Scientist: The target is bacterial V-type ATP synthase subunit E: MTANQDSTEKLREEILTDARTEGEKIIIRARQDAEAFLTNAAAEARGVRQERLDQARAEAARRSALILATVPMEADRFRAARIEALLESVHEEARQRLLAREGFEYNETMIGLASHAIRRMAGTAFTVKCSGMGKPATDNSLADEIASRVGRPVSITVSYEQDTTGDGVVIEDAEAHQIWDNRLLKRLERLWPDLRRQIALGAAFVAETESKGDNP

The starting nanobody, numbered sequentially like the target, is: QVQLQESGGGLVQAGGSLRLSCATSTHLSSIYAMAWFRQAPGKEREFVAVLRFIGGVADYANSVKNRFTISRDNAKNTVYLQMNSLKPEDTAVYYCAAYLFFEDRLTPADVDNWGQGTQVTVSS

Computed backbone of the complex, before any changes:
Amino acid sequence: MTANQDSTEKLREEILTDARTEGEKIIIRARQDAEAFLTNAAAEARGVRQERLDQARAEAARRSALILATVPMEADRFRAARIEALLESVHEEARQRLLAREGFEYNETMIGLASHAIRRMAGTAFTVKCSGMGKPATDNSLADEIASRVGRPVSITVSYEQDTTGDGVVIEDAEAHQIWDNRLLKRLERLWPDLRRQIALGAAFVAETESKGDNP
Amino acid sequence: QVQLQESGGGLVQAGGSLRLSCATSTHLSSIYAMAWFRQAPGKEREFVAVLRFIGGVADYANSVKNRFTISRDNAKNTVYLQMNSLKPEDTAVYYCAAYLFFEDRLTPADVDNWGQGTQVTVSS
Repeated sequence: MTANQDSTEKLREEILTDARTEGEKIIIRARQDAEAFLTNAAAEARGVRQERLDQARAEAARRSALILATVPMEADRFRAARIEALLESVHEEARQRLLAREGFEYNETMIGLASHAIRRMAGTAFTVKCSGMGKPATDNSLADEIASRVGRPVSITVSYEQDTTGDGVVIEDAEAHQIWDNRLLKRLERLWPDLRRQIALGAAFVAETESKGDNP
Repeated sequence: QVQLQESGGGLVQAGGSLRLSCATSTHLSSIYAMAWFRQAPGKEREFVAVLRFIGGVADYANSVKNRFTISRDNAKNTVYLQMNSLKPEDTAVYYCAAYLFFEDRLTPADVDNWGQGTQVTVSS
């Protein structure tokens, strides 16, 4: 009878030991599954974070490239606007100085403009219509001065305009086939397209040199 | 009338330097451009350099480019020609020229006033 009870007790202990072992295996696998889940979730979170950073960096680089690509054009626009403002201010200042007869000797300038025109005209007889000049003490002194500067034999008649239509001189040949209008404001407007081009080229050259000089 | 007075010519050895001056009787502001021309014996007068006062732009003949420099001093009403690395071929009478009018093409025919000339002789 005692040997049978010992056998029954051994069988019960074996069943309980198997149950504990199986329970421990379940717990170990549950912990491994939980650790794998957390490891995979952490890896996925890092991947999402990295993708957002890469997208933000790509967007910043794209925006930076767009800004840098437009900088040379905006600099050119600002430089062109500065040159245009300079040209307009020079033009208006020149007009004001001509109207005020500022910075030049009026009578000497009229002699120079008349002689310069006559040197470039054909013929030997001319009428010079002067505006804004007082009649000289002798009627021939202006004509003689102009003729001496022309450098060829010419006959010059000077007419002093009582109605001023503008400061300057108008030169006509004897047949009135050619008229050279050297009134100062008319002359400024006639020459302005070429003058502004030369001023603009000089201003562009100075700006280009200063930009390169900033980078030795 | 504008009067021009050149100075600074002389005898110099090849590779040497000279500075020519052209003093004007008037303010440079009343002048459109100033130029230097030269004439060797038996040759026509040839362009050397020009300074346009509007814009401050200088131009040079190819034979003197990078060796000669044209400049101005407004306070002295004077234009200069700095001549470096002189060659025997640079031997000539050098003339200062003034252009008073913007329409001028900057050729000898359009010069309004000439200087008397100054001799430059470069020995080999």

All structures and binding effects discussed here are computed, not measured.

In the first trial, the binder has valine in place of Ile54, serine in place of Asp110 and leucine in place of Asp112. What happens?

Colleague: Predicted affinity decreases sharply. In the starting binder, Ile54 in CDR2 rests against target Gln198, while Asp110 and Asp112 in CDR3 form salt bridges with target Arg120 and Arg119, respectively. The variant cannot be placed reliably, but losing negative charge opposite those arginines is a plausible cost.

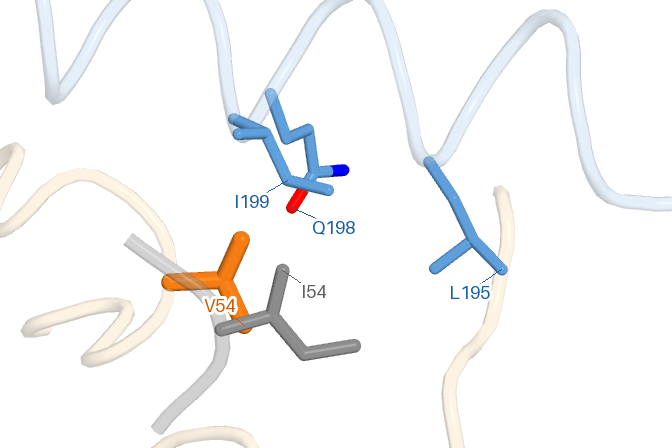
Valine in place of binder Ile54, with the old side chain gray, the new one orange, and target Leu195, Gln198 and Ile199 blue. Here and below, any dashes link polar atoms that lie close in one sampled model; a bond that most other predictions lack is treated as absent in the text.

Scientist: What about isoleucine in place of Gly55, lysine in place of Asp104 and phenylalanine in place of Asp110?

Colleague: That binder comes out far behind in the prediction, with no dependable pose. Its original Gly55 only grazes target Gln198 and Gly202, and Asp104 has no steady partner. Phenylalanine cannot keep the salt bridge to target Arg120, and lysine adds positive charge that may suit this arginine-rich site poorly.

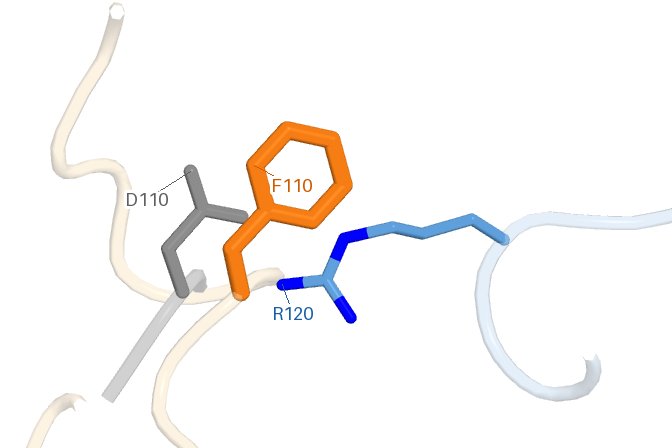
Phenylalanine in place of binder Asp110, shown with target Arg120.

Scientist: And glycine in place of Val57, leucine in place of Phe101 and glycine in place of Asp112?

Colleague: These edits are predicted to diminish binding greatly. Binder Val57 has no lasting contact, but the Phe101 ring lies against target Gly112, Leu113 and His116. A glycine leaves room on a helix for a flat ring, which leucine may fill less well. The charge facing target Arg119 also disappears, though the new geometry is uncertain.

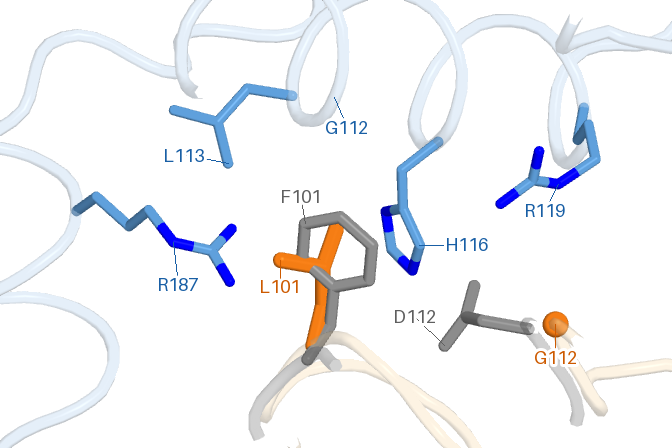
Leucine in place of binder Phe101 and glycine in place of Asp112, with target Gly112, Leu113, His116 and Arg119.

Scientist: How does the binder fare with histidine in place of Arg52, tyrosine in place of Phe102 and asparagine in place of Asp112?

Colleague: It is predicted to bind more weakly. Binder Arg52 only brushes target Gln198, whereas Phe102 sits against target Leu191, Asp194, Leu195 and Gln198. Tyrosine adds a hydroxyl to that ring, and asparagine keeps roughly aspartate's shape without its charge. Either might matter, but the variant's contacts are unresolved.

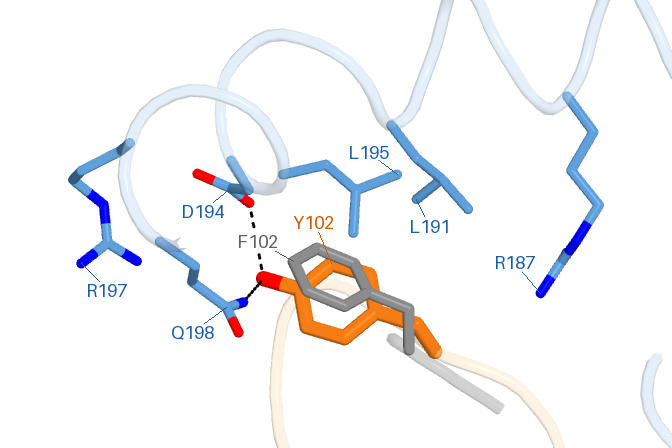
Tyrosine in place of binder Phe102, with target Leu191, Asp194, Leu195 and Gln198.

Scientist: Suppose it has isoleucine in place of Val57, arginine in place of Leu100 and leucine in place of Phe101?

Colleague: Predicted affinity decreases. Of the original binder residues, only Phe101 steadily touches the target, so losing its ring is a reasonable suspect. So is bringing another arginine toward a positive surface. There is no trustworthy pose to help separate them.

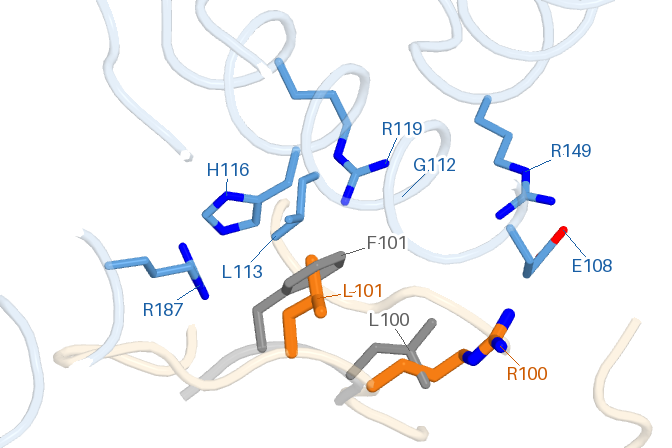
Leucine in place of binder Phe101 and arginine in place of Leu100, with target Gly112, Leu113, His116 and Arg119.

Scientist: What follows from arginine in place of Tyr32, tyrosine in place of Gly55 and leucine in place of Glu103?

Colleague: A large decrease in predicted affinity. Binder Tyr32 in CDR1 originally hydrogen-bonds to target Gln198, and binder Glu103 forms a salt bridge with target Arg187. Leucine cannot pair with that charge, and tyrosine may crowd the space at position 55, although the variant's placement is unclear.

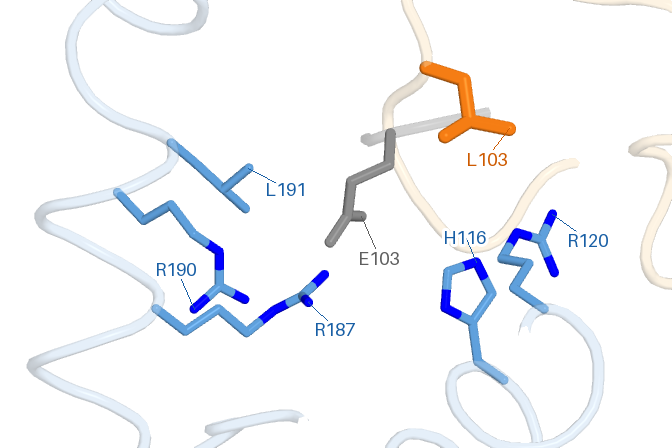
Leucine in place of binder Glu103, laid onto the starting pose, with target His116, Arg120, Arg187 and Arg190.

Scientist: At the same positions, what about lysine in place of Tyr32, glutamine in place of Gly55 and asparagine in place of Glu103?

Colleague: This also falls far behind in the prediction, again without a reliable pose. Asparagine is polar but cannot form a salt bridge with target Arg187. That suggests charge matters at binder position 103, though both trials also replace Gly55 and make position 32 positive.

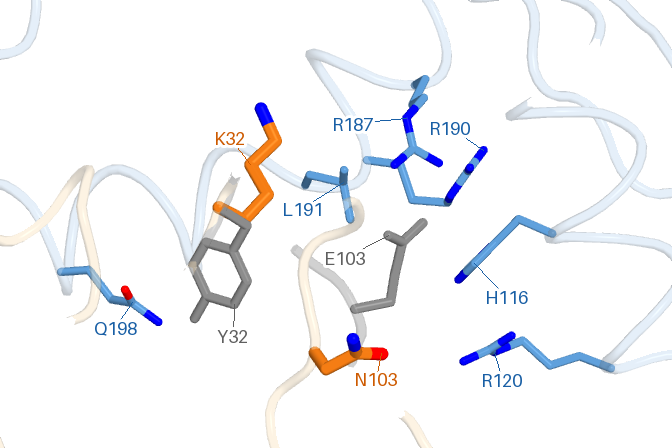
Asparagine in place of binder Glu103 and lysine in place of Tyr32, laid onto the starting pose, with target Arg187, Arg190 and Gln198.

Scientist: And tyrosine in place of Phe101, threonine in place of Glu103 and glycine in place of Asp110?

Colleague: The binder is predicted to bind much more weakly. It keeps an aromatic ring but loses the acids that pair with target Arg187 and Arg120. Those losses may explain the result, although with the pose in doubt, tyrosine's hydroxyl cannot be excluded.

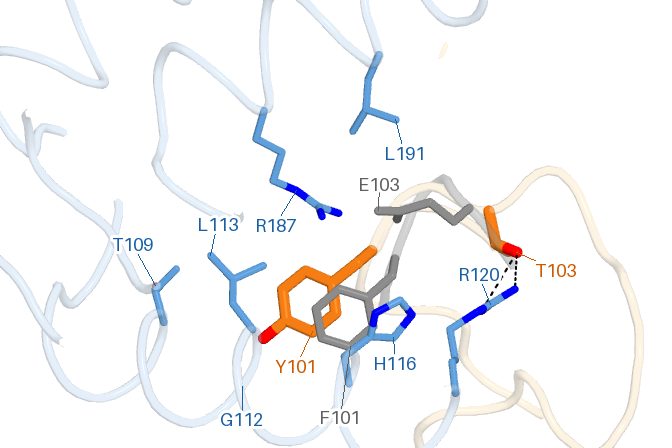
Tyrosine in place of binder Phe101 and threonine in place of Glu103, with target Gly112, Leu113, His116 and Arg187.

Scientist: What do histidine in place of Tyr32, lysine in place of Arg52 and glutamine in place of Asp112 do?

Colleague: They are predicted to diminish binding substantially, so the starting design remains the current lead. Glutamine removes the charge facing target Arg119, and the shorter histidine may not reach target Gln198 as tyrosine does. The modelled arrangement is too uncertain to confirm that.

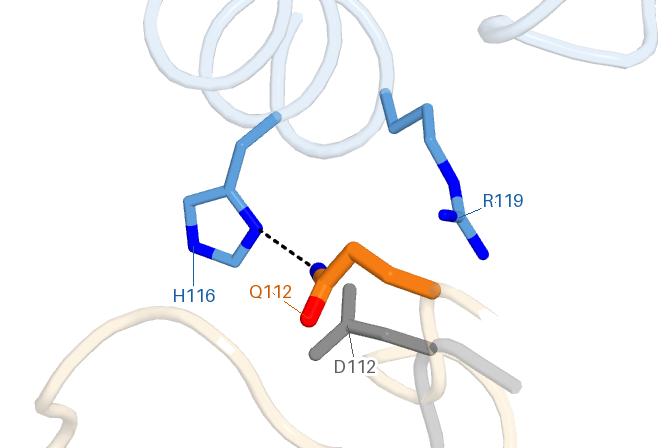
Glutamine in place of binder Asp112, with target His116 and Arg119.

Scientist: How about isoleucine in place of Val57, proline in place of Phe102 and serine in place of Arg105?

Colleague: Predicted affinity increases, and this becomes the current lead. The binder shifts, and its Ile57 meets target Gln198 and Leu201, where valine had no steady contact. Pro102 covers less of the target than phenylalanine, but stays against target Leu191 and makes a backbone hydrogen bond to target Arg187. Binder Glu103 gains a salt bridge with target Arg190, while position 105 has no stable contact before or after.

Proline may hold the loop in a useful shape, and removing arginine may ease repulsion, but no edit is isolated. Ile57 also appeared in an earlier trial that fell behind.

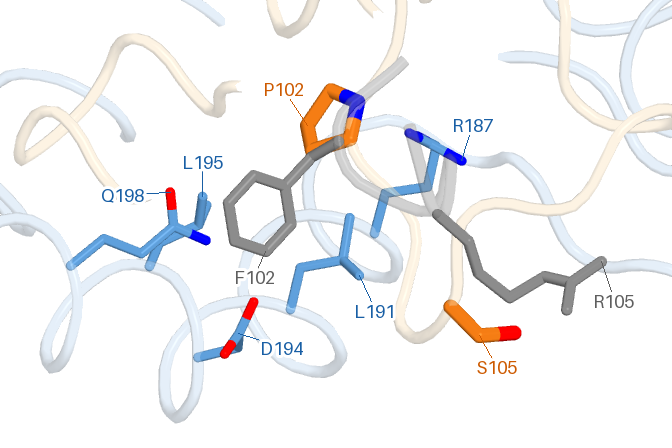
Proline in place of binder Phe102 and serine in place of Arg105, with target Arg187, Leu191, Leu195 and Gln198.

Scientist: With those carried forward, what about isoleucine in place of Tyr99, proline in place of Asp104 and glutamate in place of Pro108?

Colleague: This binder is predicted to bind more tightly, and all three edits join the current lead. Its Asp104 only skimmed target Arg190 and Leu191, whereas Pro104 sets a nonpolar ring against that leucine. Binder positions 99 and 108 still lack steady contacts, so any contribution is probably indirect.

Elsewhere, binder Pro102 reaches target Leu195, Ala109 settles against target Arg119, and Asp110 hydrogen-bonds to target His116. Binder Glu103 gives up a hydrogen bond to His116 and a salt bridge with target Arg120, both present in the previous lead. A better overall loop fit may outweigh those losses.

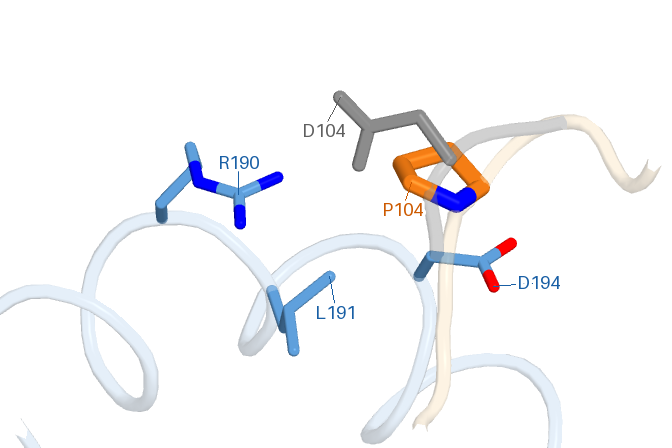
Proline in place of binder Asp104, with target Arg190, Leu191 and Asp194.

Scientist: From there, what happens with leucine in place of Gly55, phenylalanine in place of Pro102 and tryptophan in place of Asp110?

Colleague: Predicted affinity decreases steeply, and no convincing pose emerges. Restoring phenylalanine may undo the backbone fit against target Arg187, while tryptophan removes the acid that engages target His116 and Arg120. All three edits add bulk, so crowding is possible too.

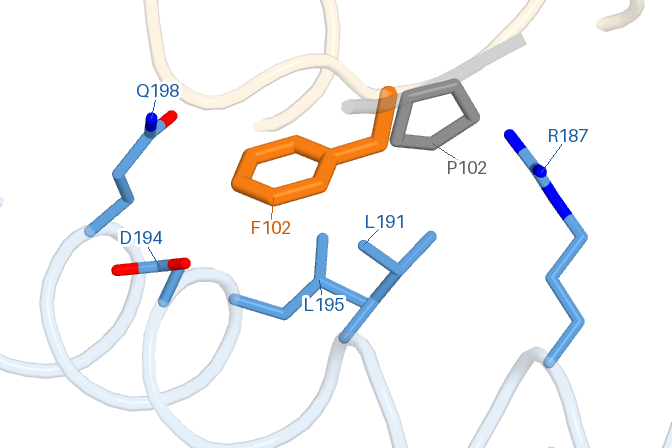
Phenylalanine in place of binder Pro102, with target Arg187, Leu191 and Leu195.

Scientist: And phenylalanine in place of Tyr32, leucine in place of Ile54 and tryptophan in place of Phe101?

Colleague: The variant comes out far behind the current lead in the prediction. Lacking the hydroxyl, binder Phe32 loses the hydrogen bond to target Gln198 and lies against target Leu195. Leu54 adds contact with that leucine, and Trp101 extends to target Thr109. However, binder Ala109 lets go of target Arg119, and Pro102 leaves Leu195. The new contacts apparently do not make up for those lost.

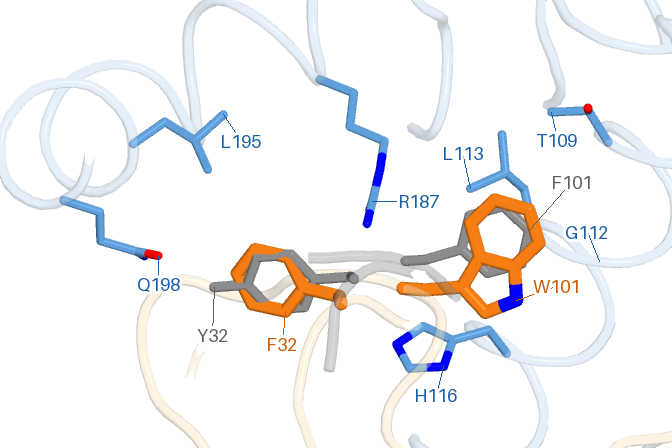
Tryptophan in place of binder Phe101 and phenylalanine in place of Tyr32, with target Thr109, His116, Leu195 and Gln198.

Scientist: What about isoleucine in place of Pro102, aspartate in place of Thr107 and valine in place of Ala109?

Colleague: Together they are predicted to diminish binding greatly. The edited positions explain little: binder Ile102 keeps proline's contacts, Asp107 loses only a glancing touch on target Arg120, and Val109 retains the backbone hydrogen bond to target Arg119, though not the packing. The cost may lie elsewhere, since binder Glu103 trades target Arg190 for His116 and Arg120, while binder Asp110 loses its hydrogen bond to His116.

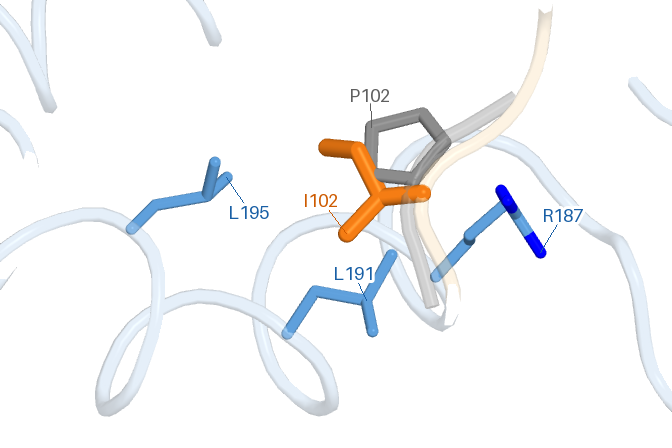
Isoleucine in place of binder Pro102, with target Arg187, Leu191 and Leu195.

Scientist: How do phenylalanine in place of Tyr32, asparagine in place of Thr107 and asparagine in place of Asp112 compare?

Colleague: That binder is predicted to bind far more weakly. Its Phe32 cannot make tyrosine's hydrogen bond to target Gln198, and Asn112 loses the salt bridge with target Arg119. Position 107 stays peripheral. The pose shifts, and binder Glu103 separates from target Arg190. Similar shape seems a poor substitute for the hydroxyl and the charge.

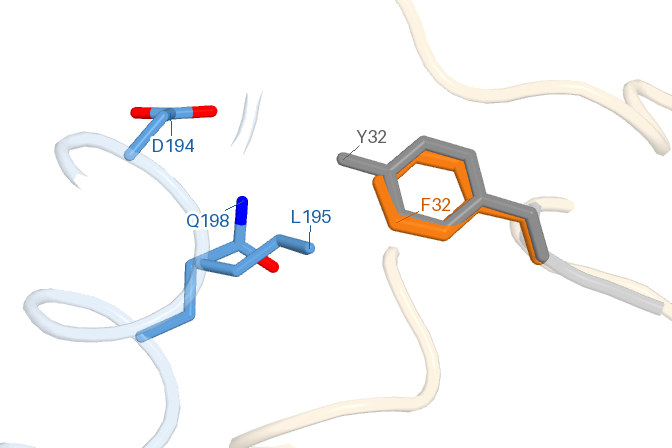
Phenylalanine in place of binder Tyr32, with target Asp194, Leu195 and Gln198.

Scientist: Suppose the binder has glutamine in place of Glu103, aspartate in place of Ala109 and leucine in place of Asp110?

Colleague: Predicted affinity decreases sharply. Binder Gln103 hydrogen-bonds to target His116 but forfeits the salt bridges with target Arg187 and Arg190. Leu110 merely rests on His116, and binder Asp109 takes over the pairing with target Arg120. That relocated acid apparently cannot offset the other changes.

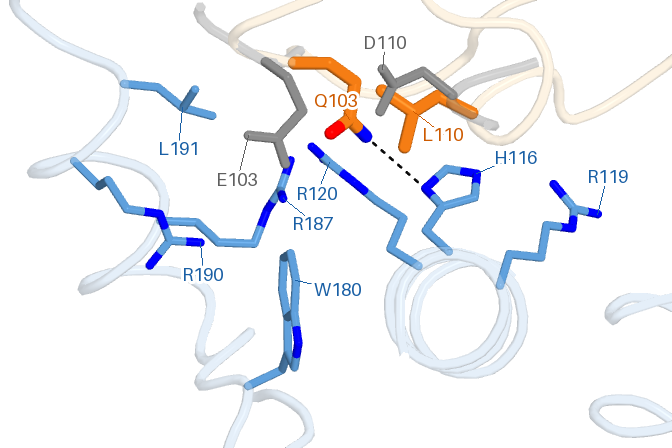
Glutamine in place of binder Glu103 and leucine in place of Asp110, with target His116, Arg120, Arg187 and Arg190.

Scientist: What of valine in place of Ile54, serine in place of Gly55 and histidine in place of Asp112?

Colleague: This comes out behind in the prediction. Binder Val54 still meets target Gln198 and Ile199, and Ser55 gains contact with Gln198 as binder Ile57 loses it. His112 has no steady partner, making the missing salt bridge to target Arg119 a likely contributor.

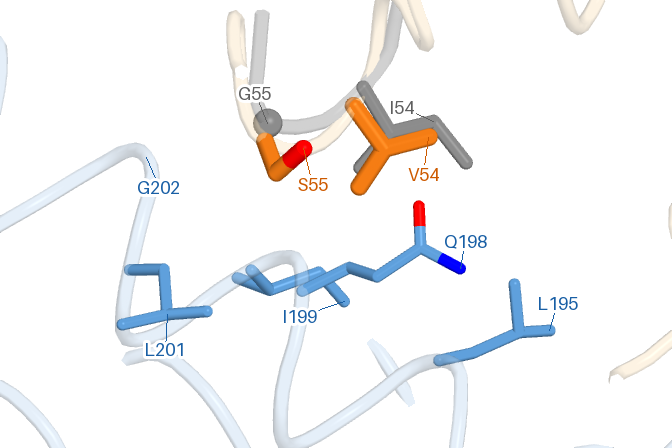
Valine in place of binder Ile54 and serine in place of Gly55, with target Gln198, Ile199 and Gly202.

Scientist: And tryptophan in place of Phe101, alanine in place of Pro102 and tyrosine in place of Asp112?

Colleague: The edits are predicted to diminish binding. Binder Trp101 reaches target Thr109 and hydrogen-bonds to the backbone of target Gly112. Ala102 keeps the backbone bond to target Arg187 but loses target Leu195. Binder Tyr112 hardly reaches target Arg119, and Ala109 detaches from it, which may outweigh anything tryptophan adds.

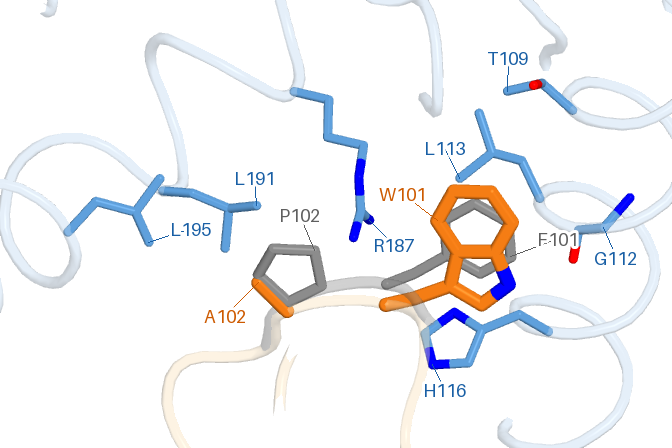
Tryptophan in place of binder Phe101 and alanine in place of Pro102, with target Thr109, Gly112, Arg187 and Leu195.

Scientist: Which design is best overall?

Colleague: The current lead, with Ile57, Ile99, Pro102, Pro104, Ser105 and Glu108 carried forward. It is predicted to bind far more tightly than the start, with a confidently modelled interface. Its sequence is: QVQLQESGGGLVQAGGSLRLSCATSTHLSSIYAMAWFRQAPGKEREFVAVLRFIGGIADYANSVKNRFTISRDNAKNTVYLQMNSLKPEDTAVYYCAAILFPEPSLTEADVDNWGQGTQVTVSS

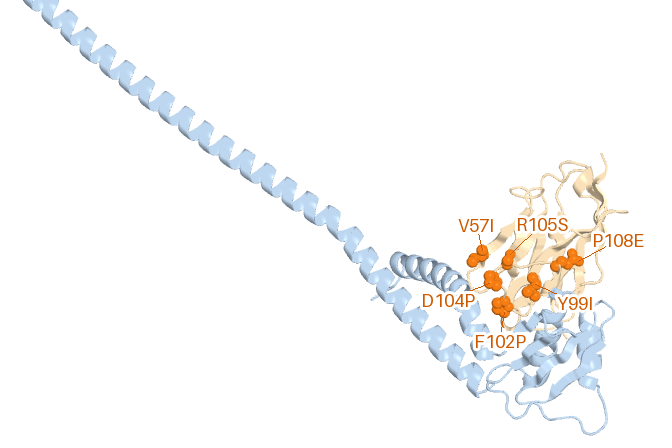
The whole final complex, with the target pale blue, the binder pale orange and side chains that differ from the start as orange spheres.

Scientist: What does this target want from a binder?

Colleague: The predictions favor acidic CDR3 side chains facing the target's arginines: binder Glu103 for Arg187 and Arg190, Asp110 for Arg120, and Asp112 for Arg119. The backbone of binder Ala109 and Val111 also hydrogen-bonds to Arg119.

For packing, they favor binder Phe101 against target Gly112, Leu113 and His116, and compact prolines at binder positions 102 and 104 against target Leu191. Around target Gln198, they favor a hydrogen-bonding Tyr32, nonpolar Ile54 and Ile57, and a small Gly55 on the binder.

They disfavor combinations that neutralize those acids, remove the Tyr32 hydroxyl, or replace Phe101 or Pro102, even when new contacts appear. Because every trial combines edits, this overall pattern is better supported than any single residue's share in it.